Client: What is the target, and where does the binder sit?

Consultant: It is a bacterial protein containing the C-terminal domain of DnaA, the chromosomal replication initiator. The site spans several helices and adjoining loops. Nothing here has been made or assayed: structures and binding effects alike are predictions.

Client: The target sequence is: MPDIFHAVDSVFGNDPTLARVLKIYLCRQHTVEKLKVIGTNFGISASAVSHACKRVTDRIRINSKLRKKIEKINKKLNRSRSKT

The starting nanobody is: QVQLQESGGGLVQAGGSLRLSCAGSGRTSDIIRTAWFRQAPGKEREFVSSINAGGSNTVYRDSVKGRFTIARDNAANAVYLQMNSLKPEDTAVYYCAAKDQFVPDWYWGQGTQVTVSS

Co-folded model of the target and the binder:
């Protein structure tokens, strides 16, 4: 999760409210963690994680600039490099 | 839309090996993580292993570390699970699952049965 938080802040650091919601969303997308575990990192319930992710999904449908920024973050996170 | 097809399941004796394949079709360019889950009769579905789209990050359930290896072949749009040193407790339906970068829920395959006899 720290890599996800750093990547989001590098693109959305000037919008802390949007950055927080995107961190929740990308933790769900890039990890296999249960929603309850993700919510623990943000002090929120599993249902609040699910609701936040739905809001991001809805915004991506209508906001191509946001979608492209998410694609940039995901490309950075999915780059091939050794972890061991 | 993404479609996932598992193959390679079957019956094997304890100590044996199987290789599961997960072939993806449709809009696979948006997939950021592929995972294997399994479900034994009367039990909840459980995580087995996952790999990110770049292949740089792999995760294993503790009980399969050292026995199972996840790998991907991006040219073939496929993810593999090599299962060695199989035990009766590995008996389950194995599901491939994929995460699209823009869709919050996992896409699921239909599953392939793995049966390990003693």

Numbering is sequential, not by an antibody scheme. The best design so far is the template for each trial. How does I32W/D100N/F102A fare?

Consultant: In the binder's CDR1, I32 rests on target Q29 and H30. In CDR3, the D100 backbone hydrogen-bonds to target Q29, and F102 packs against target I60, R67 and E71. The variant is far inferior by the score, with no reliable pose. Tryptophan may crowd its site while alanine leaves a cavity.

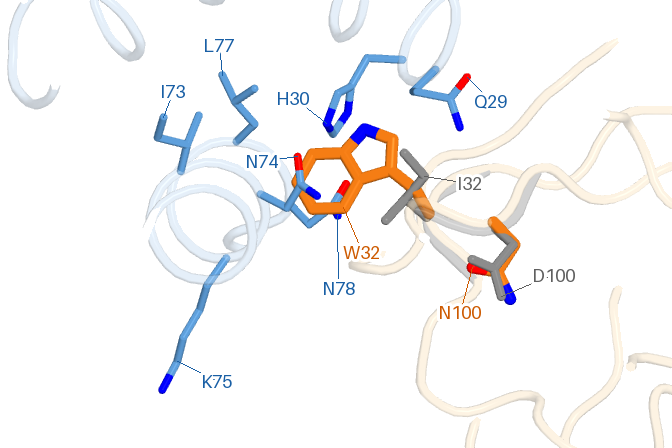
I32W/D100N overlaid on the earlier pose near target Q29, H30 and N74, with old side chains gray, new ones orange and target residues blue. In every panel, a dashed line is a polar contact in that particular model; the text goes by what most predictions agree on, which may be fewer bonds.

Client: What about S56H/V103P?

Consultant: S56, in CDR2, bonds to the backbone of target R79 and touches S80; the V103 backbone bonds to target Q29. Predicted binding is improved, making this the template. Both new residues only graze the target, but binder K99 gains bonds to the target's R28 and T31 backbones, and binder D30 no longer sits close to the like-charged target E71. Proline may stiffen CDR3 in a useful shape.

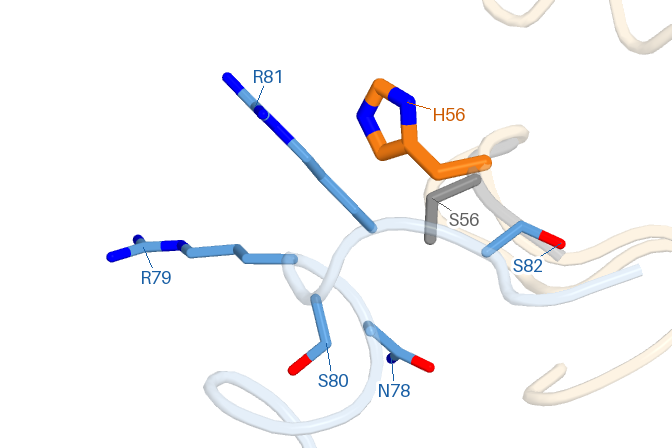
S56H beside target N78 through S82.

Client: And A53S/F102I/D105E?

Consultant: A53 brushes target N78, F102 lies among target Y25, I60, R67, I70 and E71, and D105 forms a salt bridge with target R28. The set comes out behind in the prediction. S53 bonds to N78 and E105 keeps the bridge, but I102 reaches only R67, suggesting isoleucine cannot replace the broad ring.

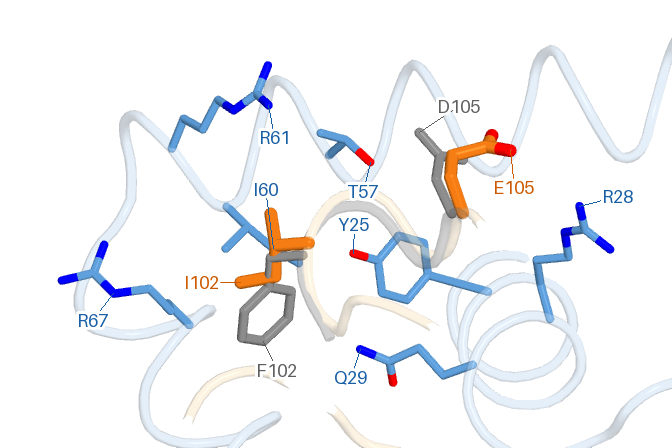
F102I/D105E with target Y25, R28, I60 and R67.

Client: What does N52H/H56E do?

Consultant: In CDR2, N52 hydrogen-bonds to the backbone of target N78, while H56 skims the target's N78 to S82 stretch. The pair underperforms badly in silico and finds no dependable placement. Histidine may not reproduce the short amide's bonding geometry, though glutamate could also be responsible.

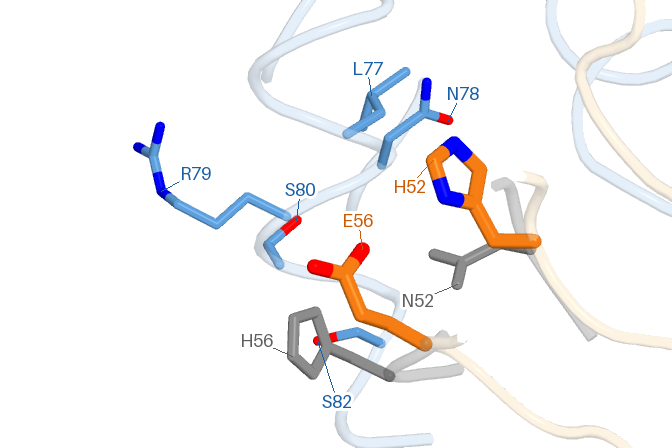
N52H/H56E near target N78, R79 and S82.

Client: How about I32W/P103F?

Consultant: I32 now touches target Q29, H30 and N74, and P103 lightly meets target Y25 and T57. Predicted binding is sharply reduced, and the pose is uncertain. Two large rings may not fit here, and losing proline could loosen CDR3.

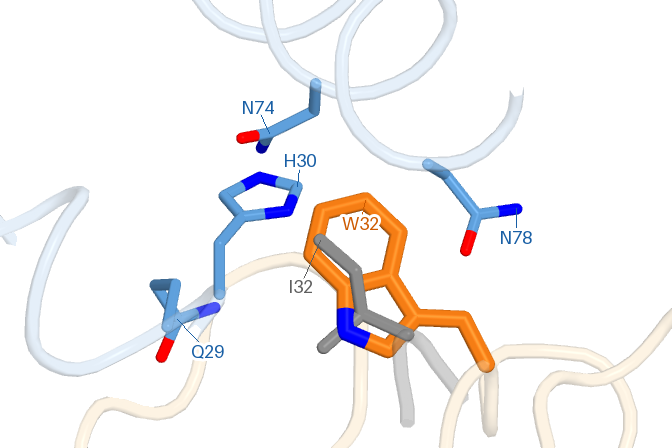
I32W near target Q29, H30 and N74.

Client: What happens with N52L/G54M/F102V?

Consultant: N52 bonds to target N78, G54 barely reaches that residue, and F102 sits against target Y25, I60 and their neighbors. This is expected to hurt greatly, and no convincing complex emerges. Leucine's side chain cannot hydrogen-bond, methionine adds bulk and valine offers less surface; any could matter.

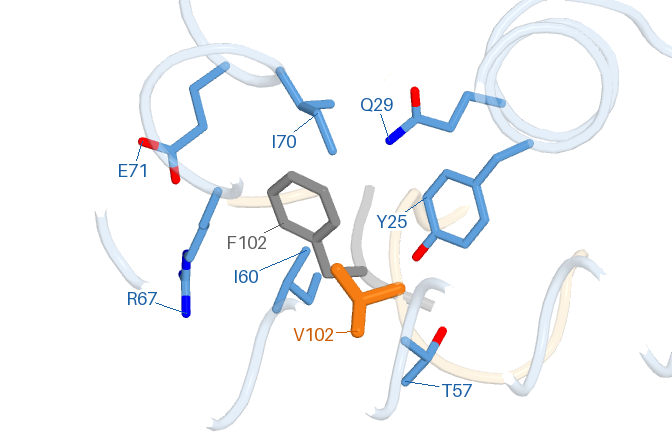
F102V overlaid on the earlier pose, among target Y25, I60, R67 and I70.

Client: And K99R/D100N?

Consultant: K99 bonds to the target's R28 and T31 backbones and leans on Q29, despite R28's positive charge nearby. D100 has no lasting contact. The pair is superior by the score and becomes the template. R99 keeps those bonds and also packs on R28, perhaps because flat guanidinium groups can stack despite like charges. N100 still makes no steady contact, and binder D105 loses its salt bridge, which therefore seems dispensable.

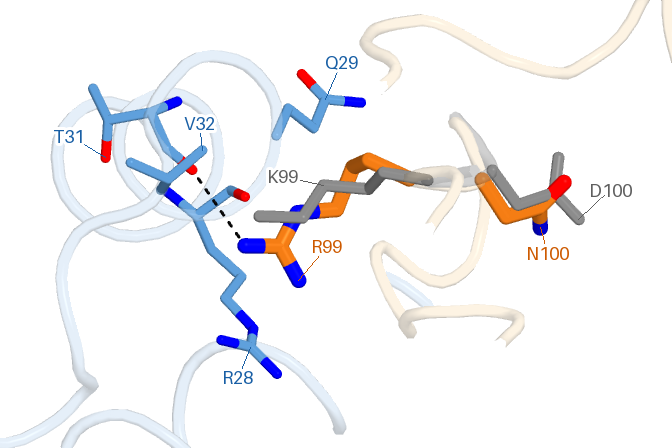
K99R/D100N beside target R28, Q29 and T31.

Client: What of R33V/T58F/V59S?

Consultant: R33, in CDR1, bonds to the backbone of target H30; T58 and V59, in CDR2, graze target T84. The trio underperforms in silico. V33 merely rests on H30, the other two lose touch, and binder N52 loses its bond to target N78. The missing hydrogen bonds may explain it.

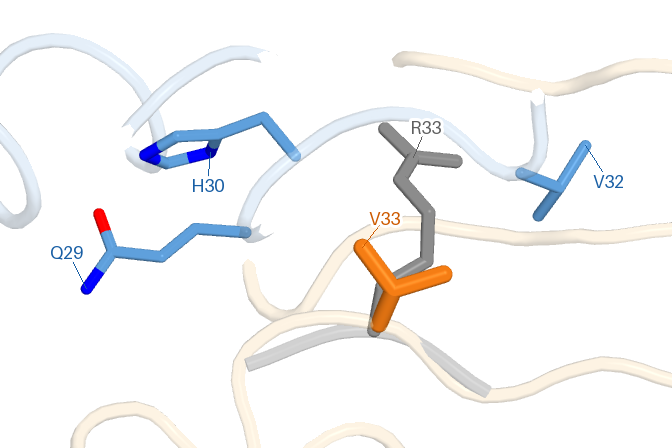
R33V with target Q29, H30 and V32.

Client: How does N52Y/N57G compare?

Consultant: N52 bonds to the backbone of target N78, and N57 to target S82. The variant comes out far behind in the prediction. Y52 bonds to target H30 and packs on N78 and R81, while G57 holds S82 backbone to backbone. These contacts apparently do not make up for the original N52 bond, though glycine may also slacken the loop.

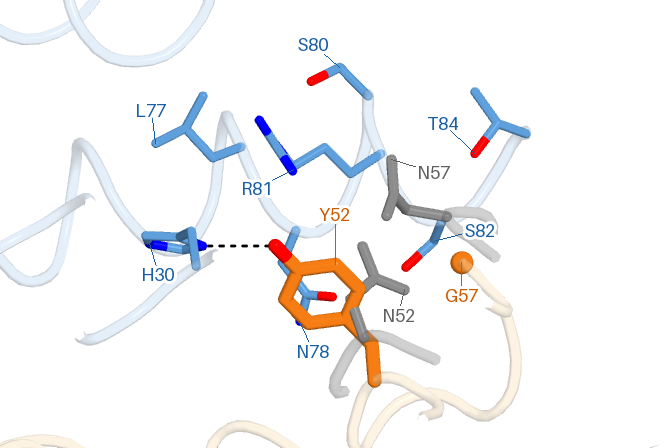
N52Y/N57G among target H30, N78, R81 and S82.

Client: And S50K/H56N/Q101Y?

Consultant: S50 brushes target V32, H56 rests on target R79, and Q101 bonds to target N74 and, through its backbone, to Q29. Predicted binding is greatly reduced, with no trustworthy pose. Lysine may put a charge against a nonpolar valine, and tyrosine may be unable to mimic glutamine's amide.

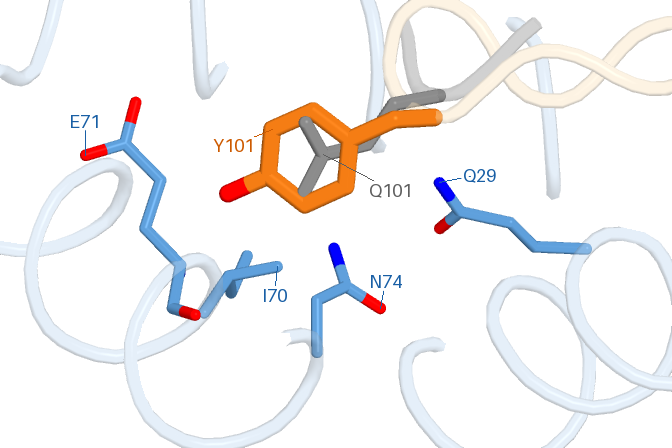
Q101Y near target Q29, E71 and N74.

Client: What does I32Q/V59E give?

Consultant: I32 packs against target Q29, H30 and N74, and V59 just reaches target T84. The result is inferior by the score, although Q32 bonds to target N78 and E59 to T84. Exposed hydrogen bonds compete with water, so they may not repay the lost nonpolar packing.

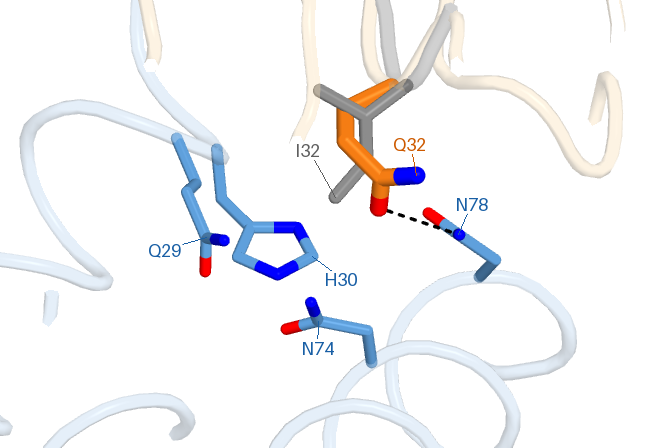
I32Q among target Q29, H30, N74 and N78.

Client: How about N52A/P104L?

Consultant: N52 holds the backbone of target N78. P104 nestles against target Y25, R28 and Q29, its backbone bonding to R28. The pair is expected to hurt badly, and the pose is unresolved. Alanine lacks the amide and leucine lacks proline's rigidity, so two anchors may weaken together.

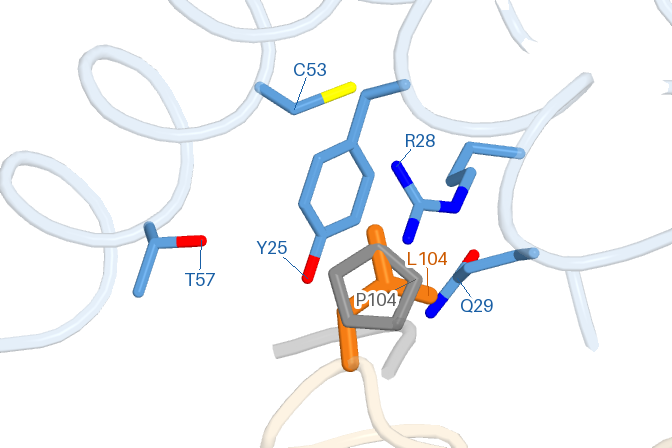
P104L near target Y25, R28 and Q29.

Client: And S50W/R99S?

Consultant: S50 scarcely meets target V32, while R99 engages target R28, Q29 and T31. This is far inferior by the score and yields no credible placement. Serine is probably too short for arginine's bonds, and tryptophan may be too large for its spot.

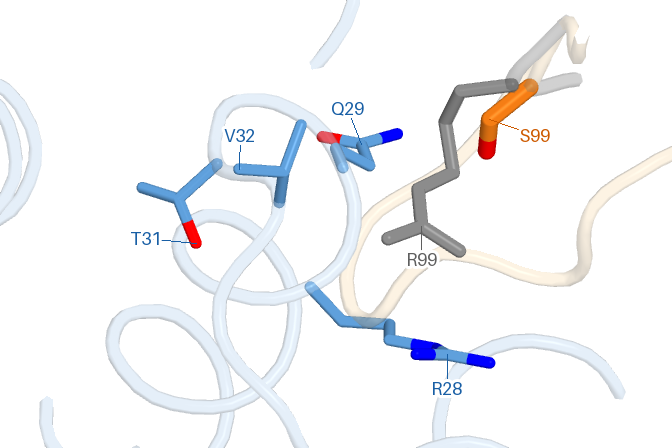
R99S overlaid on the earlier pose, beside target R28, Q29 and T31.

Client: What happens with I32V/P104L?

Consultant: I32 touches target Q29, H30 and N74; P104 packs on target Y25, R28 and Q29 and bonds to R28. The variant underperforms heavily in silico. Binder V32 loses N74. L104 keeps the packing and reaches target C53, but drops the bond. Binder N52 and R99 each lose a backbone bond too, so replacing proline may shift the whole fit.

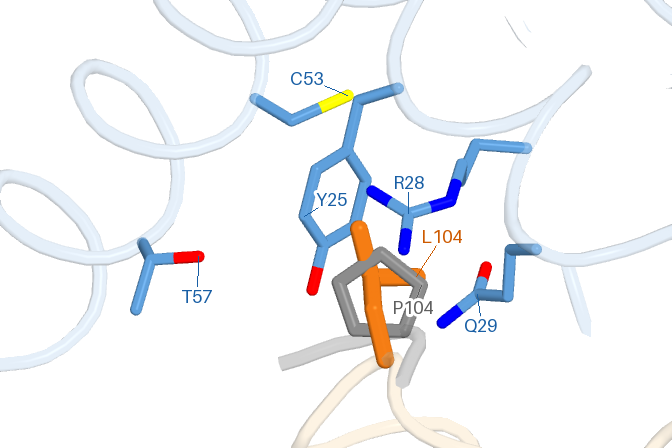
P104L with target Y25, R28, Q29 and C53.

Client: What about G54L/R99K?

Consultant: G54 grazes target N78, and R99 both packs on target R28 and bonds to its backbone. The pair comes out behind in the prediction. L54 packs on target N78 and R79. K99 keeps the bonds but loses the R28 packing, and binder R33 nears target R81, another positive charge. Either effect could outweigh leucine's added contact.

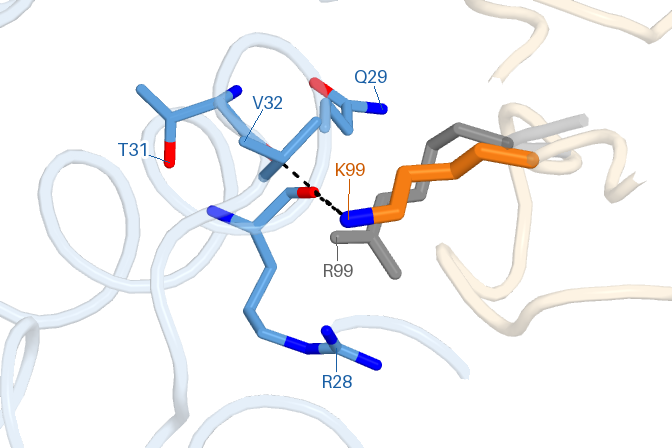
R99K beside target R28, Q29 and T31.

Client: And N52T/F102H?

Consultant: N52 bonds to target N78, and F102 spans target Y25, I60, R67, I70 and E71. Predicted binding is steeply reduced. T52 makes no stable contact, and H102 bonds to Y25 but packs only on Y25 and I60. Threonine is probably too short, and histidine too small and polar.

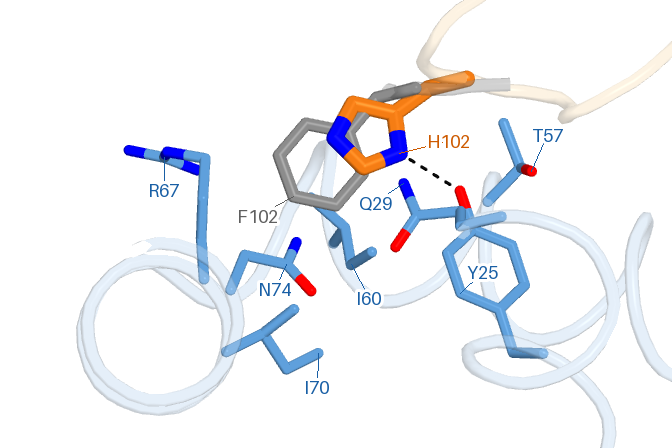
F102H among target Y25, I60, R67 and I70.

Client: How does A35L/N52K/G54R fare?

Consultant: A35, in CDR1, brushes target V32; N52 bonds to target N78, which G54 skims. The trio is expected to hurt severely, with no settled pose. Beyond losing the amide, it brings two positive charges toward an already basic stretch of target, which may repel them.

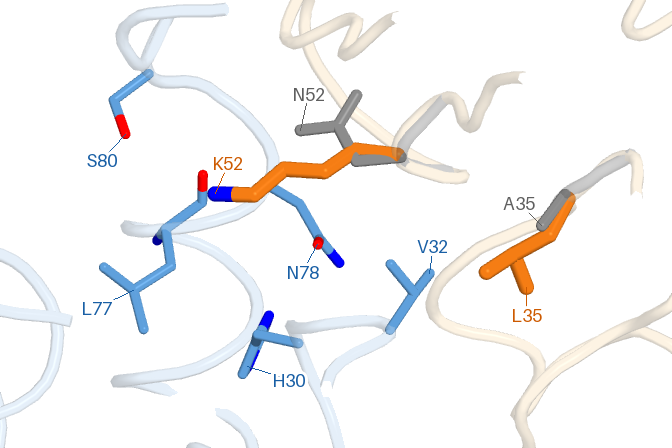
A35L/N52K overlaid on the earlier pose, near target H30, V32 and N78.

Client: And I32V/A53P/G54S?

Consultant: I32 rests on target Q29, H30 and N74, while A53 and G54 hardly touch target N78. The set outperforms the template in silico and replaces it. P53 and S54 both pack on N78, and S54 hydrogen-bonds with it through backbone and side chain. Binder V32 keeps only Q29, and binder R33 loses its bond to target H30. The closer grip on N78 is the likely gain, though no mutation is isolated.

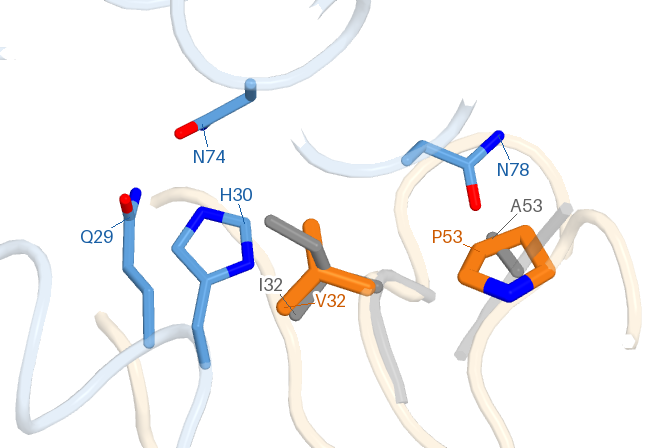
I32V/A53P with target Q29, H30, N74 and N78.

Client: What does S54E/F102Y do?

Consultant: S54 bonds to and packs on target N78, and F102 lies among target Y25, I60, R67, I70 and E71. The pair comes out far behind in the prediction, lacking a reliable pose. Glutamate cannot donate a bond as serine's hydroxyl does, and tyrosine's hydroxyl may not fit the hydrophobic patch.

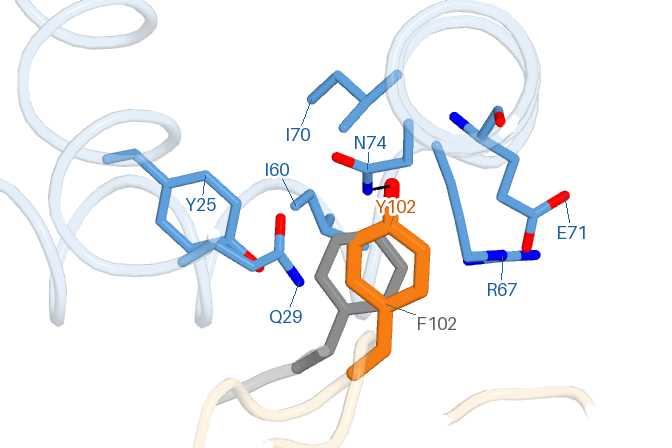
F102Y among target Y25, I60, R67 and I70.

Client: Which design is best overall?

Consultant: The one carrying I32V/A53P/G54S/S56H/K99R/D100N/V103P. It is far superior to the start by the score, with a confidently modelled interface. Its sequence is: QVQLQESGGGLVQAGGSLRLSCAGSGRTSDIVRTAWFRQAPGKEREFVSSINPSGHNTVYRDSVKGRFTIARDNAANAVYLQMNSLKPEDTAVYYCAARNQFPPDWYWGQGTQVTVSS

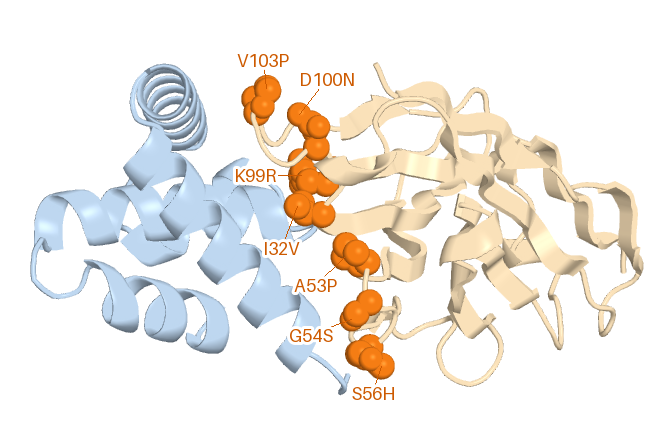
The final complex, target pale blue and binder pale orange, with side chains that differ from the start as orange spheres.

Client: So what does this target want from a binder?

Consultant: Mutations came in groups, so preferences at single positions are inferences. In CDR3, the predictions favor arginine at 99 for the target's R28 and T31 backbones, glutamine at 101 for target N74, phenylalanine at 102 for the patch around target Y25, I60 and I70, and prolines at 103 and 104. In CDR2, they favor asparagine, proline and serine at 52 to 54, clasping target N78. Binder position 32 suits a modest aliphatic side chain against target Q29, while binder F47 and W106 cover target V32.

The predictions argue against replacing binder N52, F102 or P104, against tryptophan at 32, and against long side chains at 50 or 54. They favor compact residues that preserve bonds to the target's backbone over extra contacts that disturb them.